Designing a nanobody against a bacterial four-helix bundle protein

The site on this bacterial four-helix bundle protein poses a problem of mixed chemistry. A small nonpolar patch lies on a helical surface between acidic and basic side chains. A binder has to cover that patch while giving any charges it buries a partner to replace the water they lose.

Target sequence: MSEVGRRKSEVSPRSESPVKSGGLKSVADLRDRTFEFAVRCIRAAEALPVSRSGSVVSSLLIRCSSSVGANYRAARRARSSAEFVAKLGICEEECDEVIYWLQLSKALDLIKPAKLSALEKEADEILSIIVASIKSSRSKKK

Starting nanobody: EVQLVESGGGVVQPGGSLRLSCVASRIFSGRYAMAWYRQTPGNQRDWLATITSRGRTVYADSVKGRFTVSRDNAKNTVYLQMNSLRPEDTALYYCRDERHGYWGQGTLVTVSS

Predicted complex (target, then binder):
Amino acid sequence: MSEVGRRKSEVSPRSESPVKSGGLKSVADLRDRTFEFAVRCIRAAEALPVSRSGSVVSSLLIRCSSSVGANYRAARRARSSAEFVAKLGICEEECDEVIYWLQLSKALDLIKPAKLSALEKEADEILSIIVASIKSSRSKKK
Amino acid sequence: EVQLVESGGGVVQPGGSLRLSCVASRIFSGRYAMAWYRQTPGNQRDWLATITSRGRTVYADSVKGRFTVSRDNAKNTVYLQMNSLRPEDTALYYCRDERHGYWGQGTLVTVSS
Repeated sequence: MSEVGRRKSEVSPRSESPVKSGGLKSVADLRDRTFEFAVRCIRAAEALPVSRSGSVVSSLLIRCSSSVGANYRAARRARSSAEFVAKLGICEEECDEVIYWLQLSKALDLIKPAKLSALEKEADEILSIIVASIKSSRSKKK
Repeated sequence: EVQLVESGGGVVQPGGSLRLSCVASRIFSGRYAMAWYRQTPGNQRDWLATITSRGRTVYADSVKGRFTVSRDNAKNTVYLQMNSLRPEDTALYYCRDERHGYWGQGTLVTVSS
């Protein structure tokens, strides 16, 4: 089941240059990965209690996590390296905000820490890939 | 839901300056990335500049050095200072909320001699 290399939902620009890090990182792979990340964050948000703090955190977590995926897709469609960097910069800040809300959820005892540990690790990894991609793009720009 | 209203467009001579404003209806607009785009008839909207929630700015090559994006969070407002305007800068200018994907209605800039 090598989904990334198999379907390449249209070989068009959605294929990316390979990025080697602890996981093979094609553009399609990270596009799918950020989408699945948003799904997991939204499910975590829906598990938060219906309370003033739970409702606020839930709403914000949904917004920033879906924004990571949406802006990553926009970065893939960028028509210049400057636009690509701009969209990835948005992804970086939105992903860092996701981390903040996950940490706040634990600090307020809104959800058990064990339920969020894998999601936090994924957020950190996605953030690291985005930061590296920004640095790489800036190194190529004159 | 956020409503965005651009203003400050008008007619100017080549070499002139304009400052566009984009006012957001809700206070959290200053906590998100905002961007300016422009559109000429028959073409897609072209990205011009982004200002992130942390205040970092990125510009399209076509406007770098001439245009400056900034924000005033107390006023829920994003600005585009446009200097050294050229006839090819004539367009409908839009701001966009990059977290939620909302667009303003646009403000027309015409640069003509």

All structures here are models, and computation, not measurement, decides whether a mutation strengthens binding, weakens it or leaves it alone. Residues are numbered sequentially along each chain, not by an antibody scheme. Every mutation is in the nanobody, and each variant is built on and compared with the baseline, the best design up to that point.

The first variant combines Y59->F in CDR2 with R96->D in CDR3. Y59 only grazes target A82, while R96 sits near the like charge of target K87. The pair is expected to hurt badly, and the starting design stays the baseline. An acid beside K87 looks attractive on paper, but the model cannot place this variant with confidence, so there are no new contacts to interpret and neither mutation can be singled out.

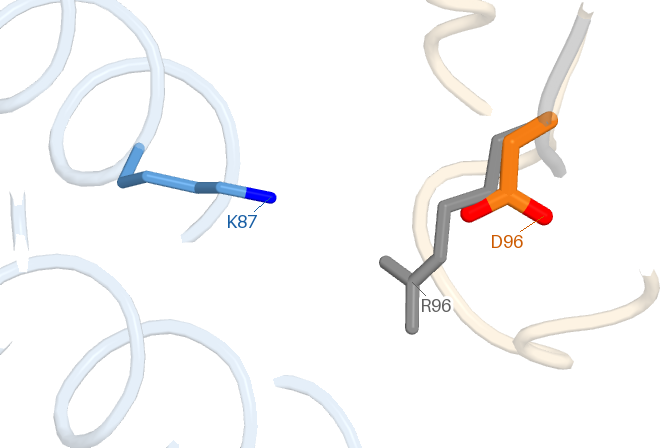
R96->D near target K87, with the variant laid onto the earlier pose, the old side chain in gray, the new one in orange and the target in blue. Only one of the repeated predictions is pictured each time, with dashes for its possible hydrogen bonds; the discussion ignores those that don't recur across predictions.

Next, T52->I in CDR2 is paired with E98->G in CDR3. T52 rests against target E93 and hydrogen-bonds to it. E98 forms a salt bridge with target K87, lies against I90 and hydrogen-bonds through its backbone to N71. Computed binding falls steeply, again without a reliable pose. Glycine removes the partner for K87 and may loosen the loop, a plausible cause, though the isoleucine could also contribute.

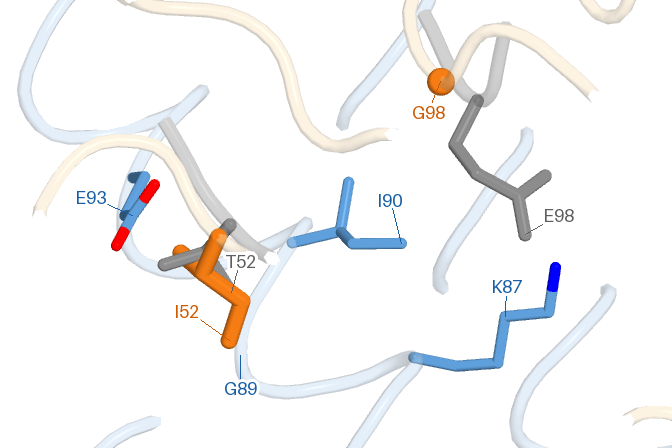
E98->G and T52->I laid onto the earlier pose, with target K87, G89, I90 and E93.

R56->L replaces a CDR2 arginine that lies against target E93 and forms salt bridges with E92 and E93. The mutation is predicted to be deleterious and is dropped. Leucine finds no lasting contact, and binder R54 no longer packs against E93. A nonpolar side chain probably has little to offer these acids.

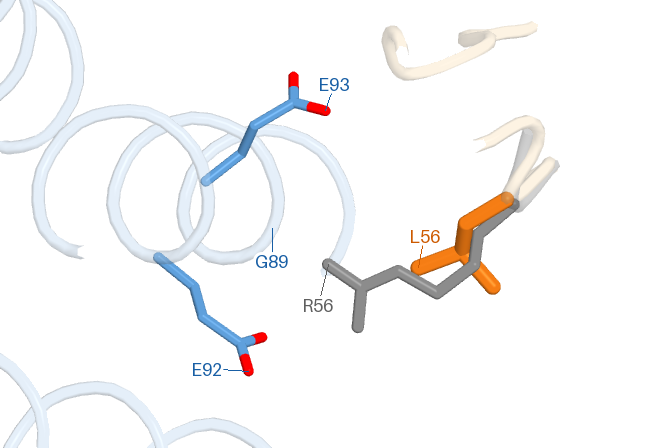
R56->L with target G89, E92 and E93.

V58->I and Y59->P alter neighboring CDR2 residues. V58 covers target A82 and A86, with Y59 at the fringe of A82. Together they are predicted to be neutral, and the baseline is unchanged. Isoleucine keeps the contact with A86 but not A82, proline remains peripheral, and binder K64 is no longer near the like charge of target K141. This edge seems to tolerate some reshaping, although opposing effects could be cancelling.

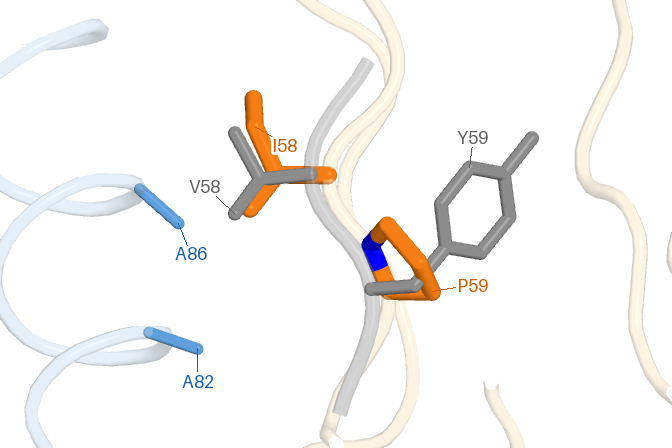
V58->I and Y59->P beside target A82 and A86.

S53->R changes a CDR2 serine that hydrogen-bonds to target E93 through both backbone and side chain. Computed binding goes up, and this variant becomes the baseline. Arginine preserves the backbone hydrogen bond, bonds to the backbone of E93 and reaches target E97 to form a salt bridge. The likely advantage is a long, positive side chain that engages more of the acidic surface without giving up the original anchor.

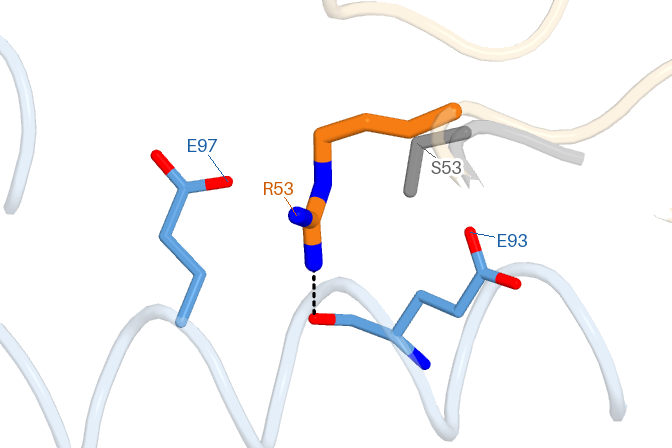
S53->R with target E93 and E97.

One position along, R54->N replaces an arginine that forms a salt bridge with target D96, lies against E93 and hydrogen-bonds to it through the backbone. Computed binding holds about level, so the mutation is not adopted. Asparagine retains only the backbone bond, and binder R56 loses its packing on E93. However, binder R53 now lies against E93 and pairs with D96, which may explain why the charge at 54 is dispensable.

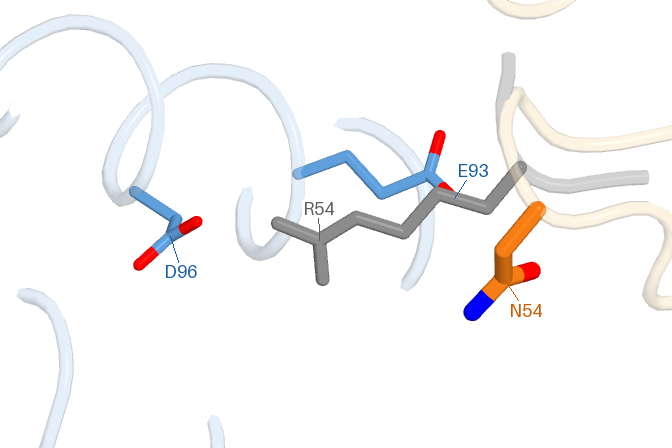
R54->N with target E93 and D96.

R54->F revisits that arginine and its contacts with target E93 and D96, this time alongside R99->G in CDR3. R99 lies against target C64 and forms salt bridges with E94 and E97. The combination is predicted to be strongly deleterious and is discarded. Phenylalanine touches E93 without the backbone hydrogen bond, and glycine offers only a backbone bond to target R63. Binder R31 picks up E97 and Y32 meets R63, but T50 leaves target I90. Losing the R99 salt bridges is a likely cost, though it cannot be separated from the change at 54.

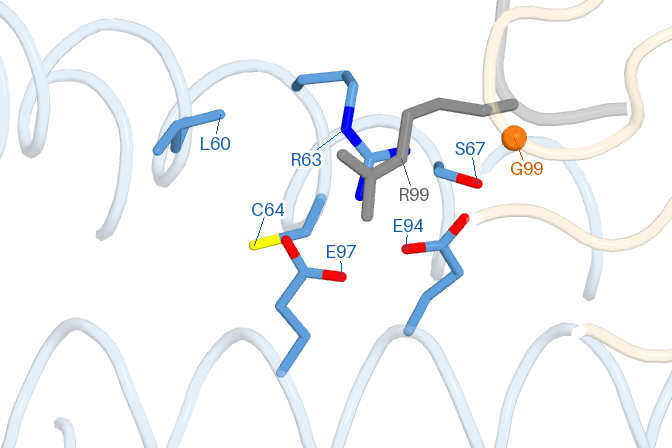
R99->G with target L60, R63, C64, S67, E94 and E97.

Y59->R puts a positive charge where the tyrosine only brushes target A82. It is expected to hurt, and the tyrosine stays. Arginine is just as peripheral, and the only contact lost is the packing of binder R56 on target E93, which also disappears in the neutral R54->N variant. The contacts do not explain this result.

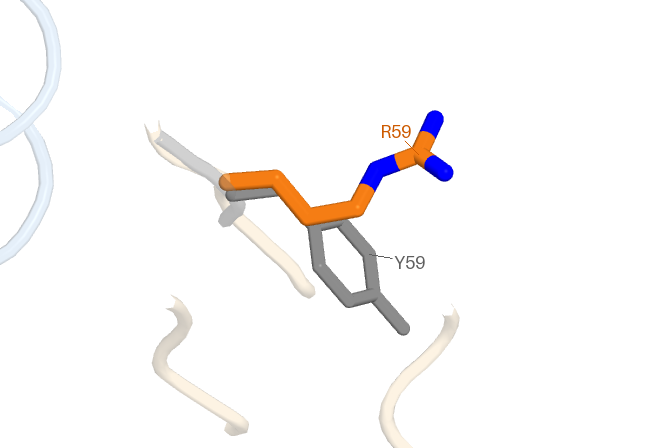
Y59->R, with no target residue near enough to be drawn.

F28->I in CDR1 is combined with R53->T. F28 has no persistent contact with the target, whereas R53 hydrogen-bonds to target E93 and pairs with E97. Computed binding goes down, and the baseline stands. I28 also makes no lasting contact. Threonine bonds to E93 much as the original serine did, but loses the salt bridge to E97. That fits the predicted benefit of arginine here, although an indirect effect from position 28 remains possible.

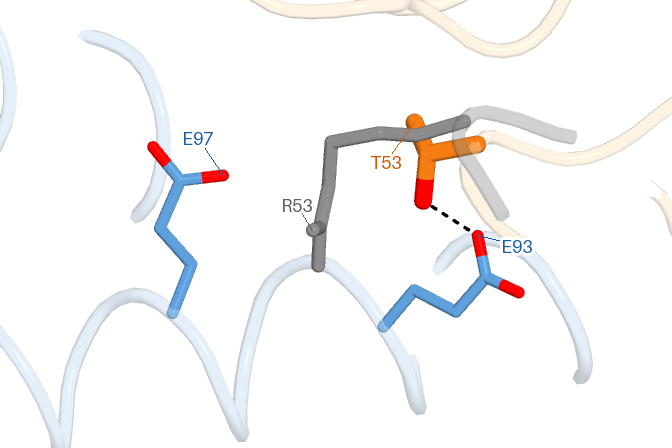
R53->T with target E93 and E97.

R99->L changes only the CDR3 arginine that touches target C64 and pairs with E94 and E97. It is predicted to be deleterious and is not kept. Leucine settles against target S67, and binder H100 loses its contact with target R63. Binder R53 gains a salt bridge to E94 and Y32 a hydrogen bond to R63, apparently without making up the loss. This suggests that position 99 needs charge as well as bulk.

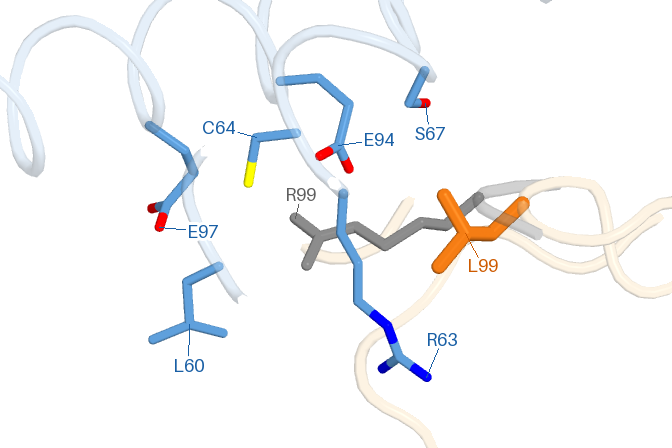
R99->L with target L60, R63, C64, S67, E94 and E97.

H100->Y exchanges the CDR3 ring that rests against target R63. The prediction is neutral, and histidine is retained. Tyrosine lies against the same arginine, so either flat ring seems able to supply this contact.

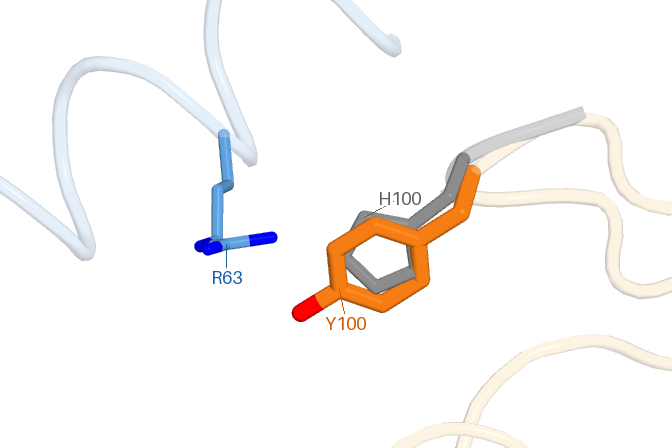
H100->Y beside target R63.

T52->L and R54->S are made together in CDR2. Both original residues touch and hydrogen-bond to target E93, and R54 also pairs with D96. The pair is expected to help and becomes the new baseline. Leucine spreads across target G89, I90 and E93, while serine bonds to E93 through backbone and side chain. Binder R53 lies against E93 and takes over D96, while R56 loses its hold on E93 and R99 its contact with C64. Fuller coverage of the nonpolar patch, with the acids still partnered, is a reasonable explanation, but neither mutation is tested alone.

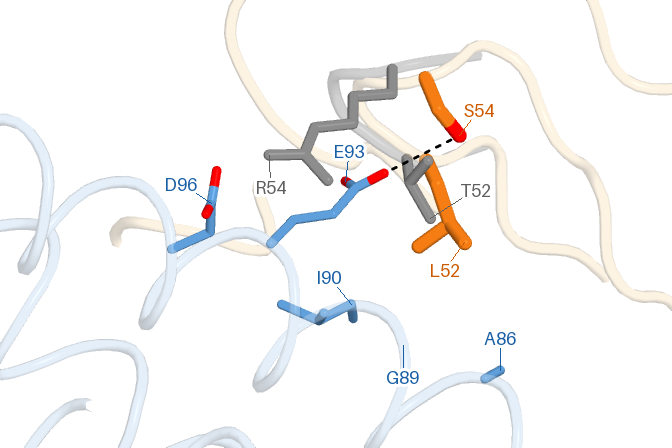
T52->L and R54->S with target A86, G89, I90, E93 and D96.

S54->I then replaces the serine whose backbone and hydroxyl both bond to target E93. Computed binding is essentially unchanged, and serine stays. Isoleucine keeps the backbone bond, while the side-chain bond and the salt bridge from binder R53 to target D96 disappear. Neither appears essential, and the backbone at 54 may matter more than its side chain.

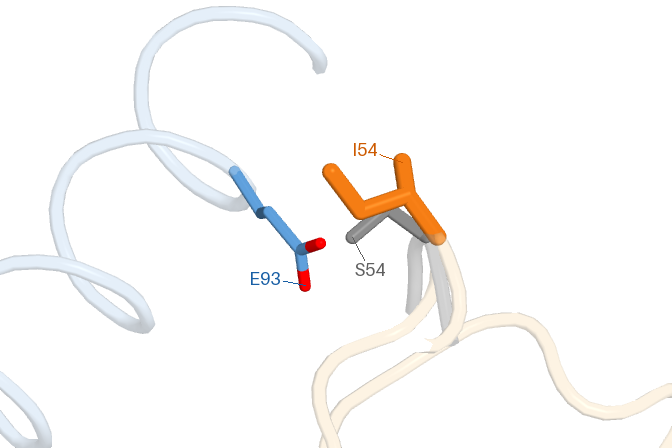
S54->I beside target E93.

R99->H and Y102->D both fall in CDR3. In this baseline R99 lies against target R63 and E94 and forms salt bridges with E94 and E97, while Y102 has no lasting target contact. Computed binding goes down, so both are dropped. Histidine touches R63, C64 and E94 and hydrogen-bonds to E94, but forms no salt bridge, and D102 finds no partner. Binder R56 regains its salt bridge to target E93, while T50 loses I90 and R53 loses D96. A mostly uncharged histidine is probably a poor substitute for arginine, though D102 may share the blame.

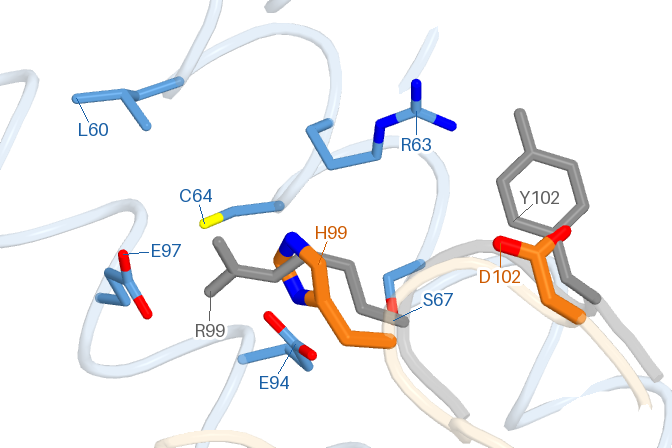
R99->H and Y102->D, with target L60, R63, C64, S67, E94 and E97.

L52->M replaces the leucine covering target G89, I90 and E93. It is predicted to be neutral and is not adopted. Methionine keeps those contacts and extends to target A86, suggesting that leucine already covers the useful part of the patch.

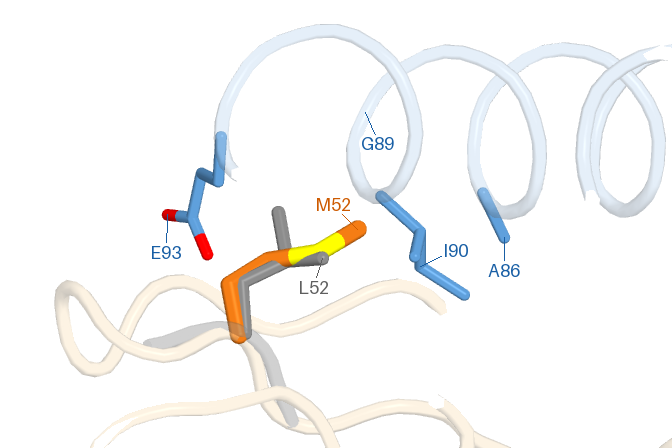
L52->M with target A86, G89, I90 and E93.

The best design overall carries T52->L, S53->R and R54->S. Its predicted binding is far better than that of the start, and its interface is modelled with confidence.

Final nanobody: EVQLVESGGGVVQPGGSLRLSCVASRIFSGRYAMAWYRQTPGNQRDWLATILRSGRTVYADSVKGRFTVSRDNAKNTVYLQMNSLRPEDTALYYCRDERHGYWGQGTLVTVSS

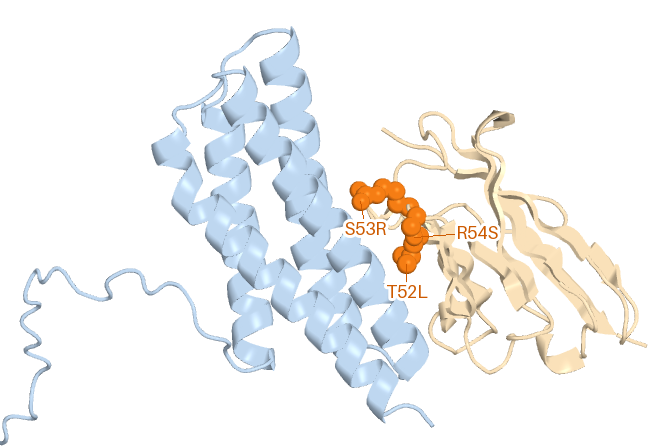
The final complex, with the target in pale blue, the nanobody in pale orange and the side chains that differ from the start as orange spheres.

The predictions favor a binder that covers the nonpolar patch and meets the acids beside it with well-placed arginines. In CDR2, that means leucine or methionine at 52 over target G89 and I90, arginine at 53 reaching E97, and backbone hydrogen bonds from 53 and 54 to E93. Serine or isoleucine serves at 54 in this setting. In CDR3, they favor arginine at 99 for target E94 and E97, and accept histidine or tyrosine at 100 against R63. Binder E98, paired with target K87, looks worth preserving, though it is never changed alone. Binder A33, T50, W47 and V58 complete the modelled cover over target I90, A86 and A82, while framework Y37 bonds to K87 and R45 and D46 engage R79.

The predictions argue against removing the charge at 53 or 99, introducing glycine at 98 or 99, and placing arginine at 59, with the caveat that several of these changes appear only in pairs. Leucine at 56 is unfavorable in the starting design, but R56 ends up without its salt bridges and near target R138, so that lesson may not transfer. Binder R96 likewise remains near target K87, yet the variant that reverses its charge fares very poorly in the model. Positive charge is favored where it can reach a specific acid that needs a partner.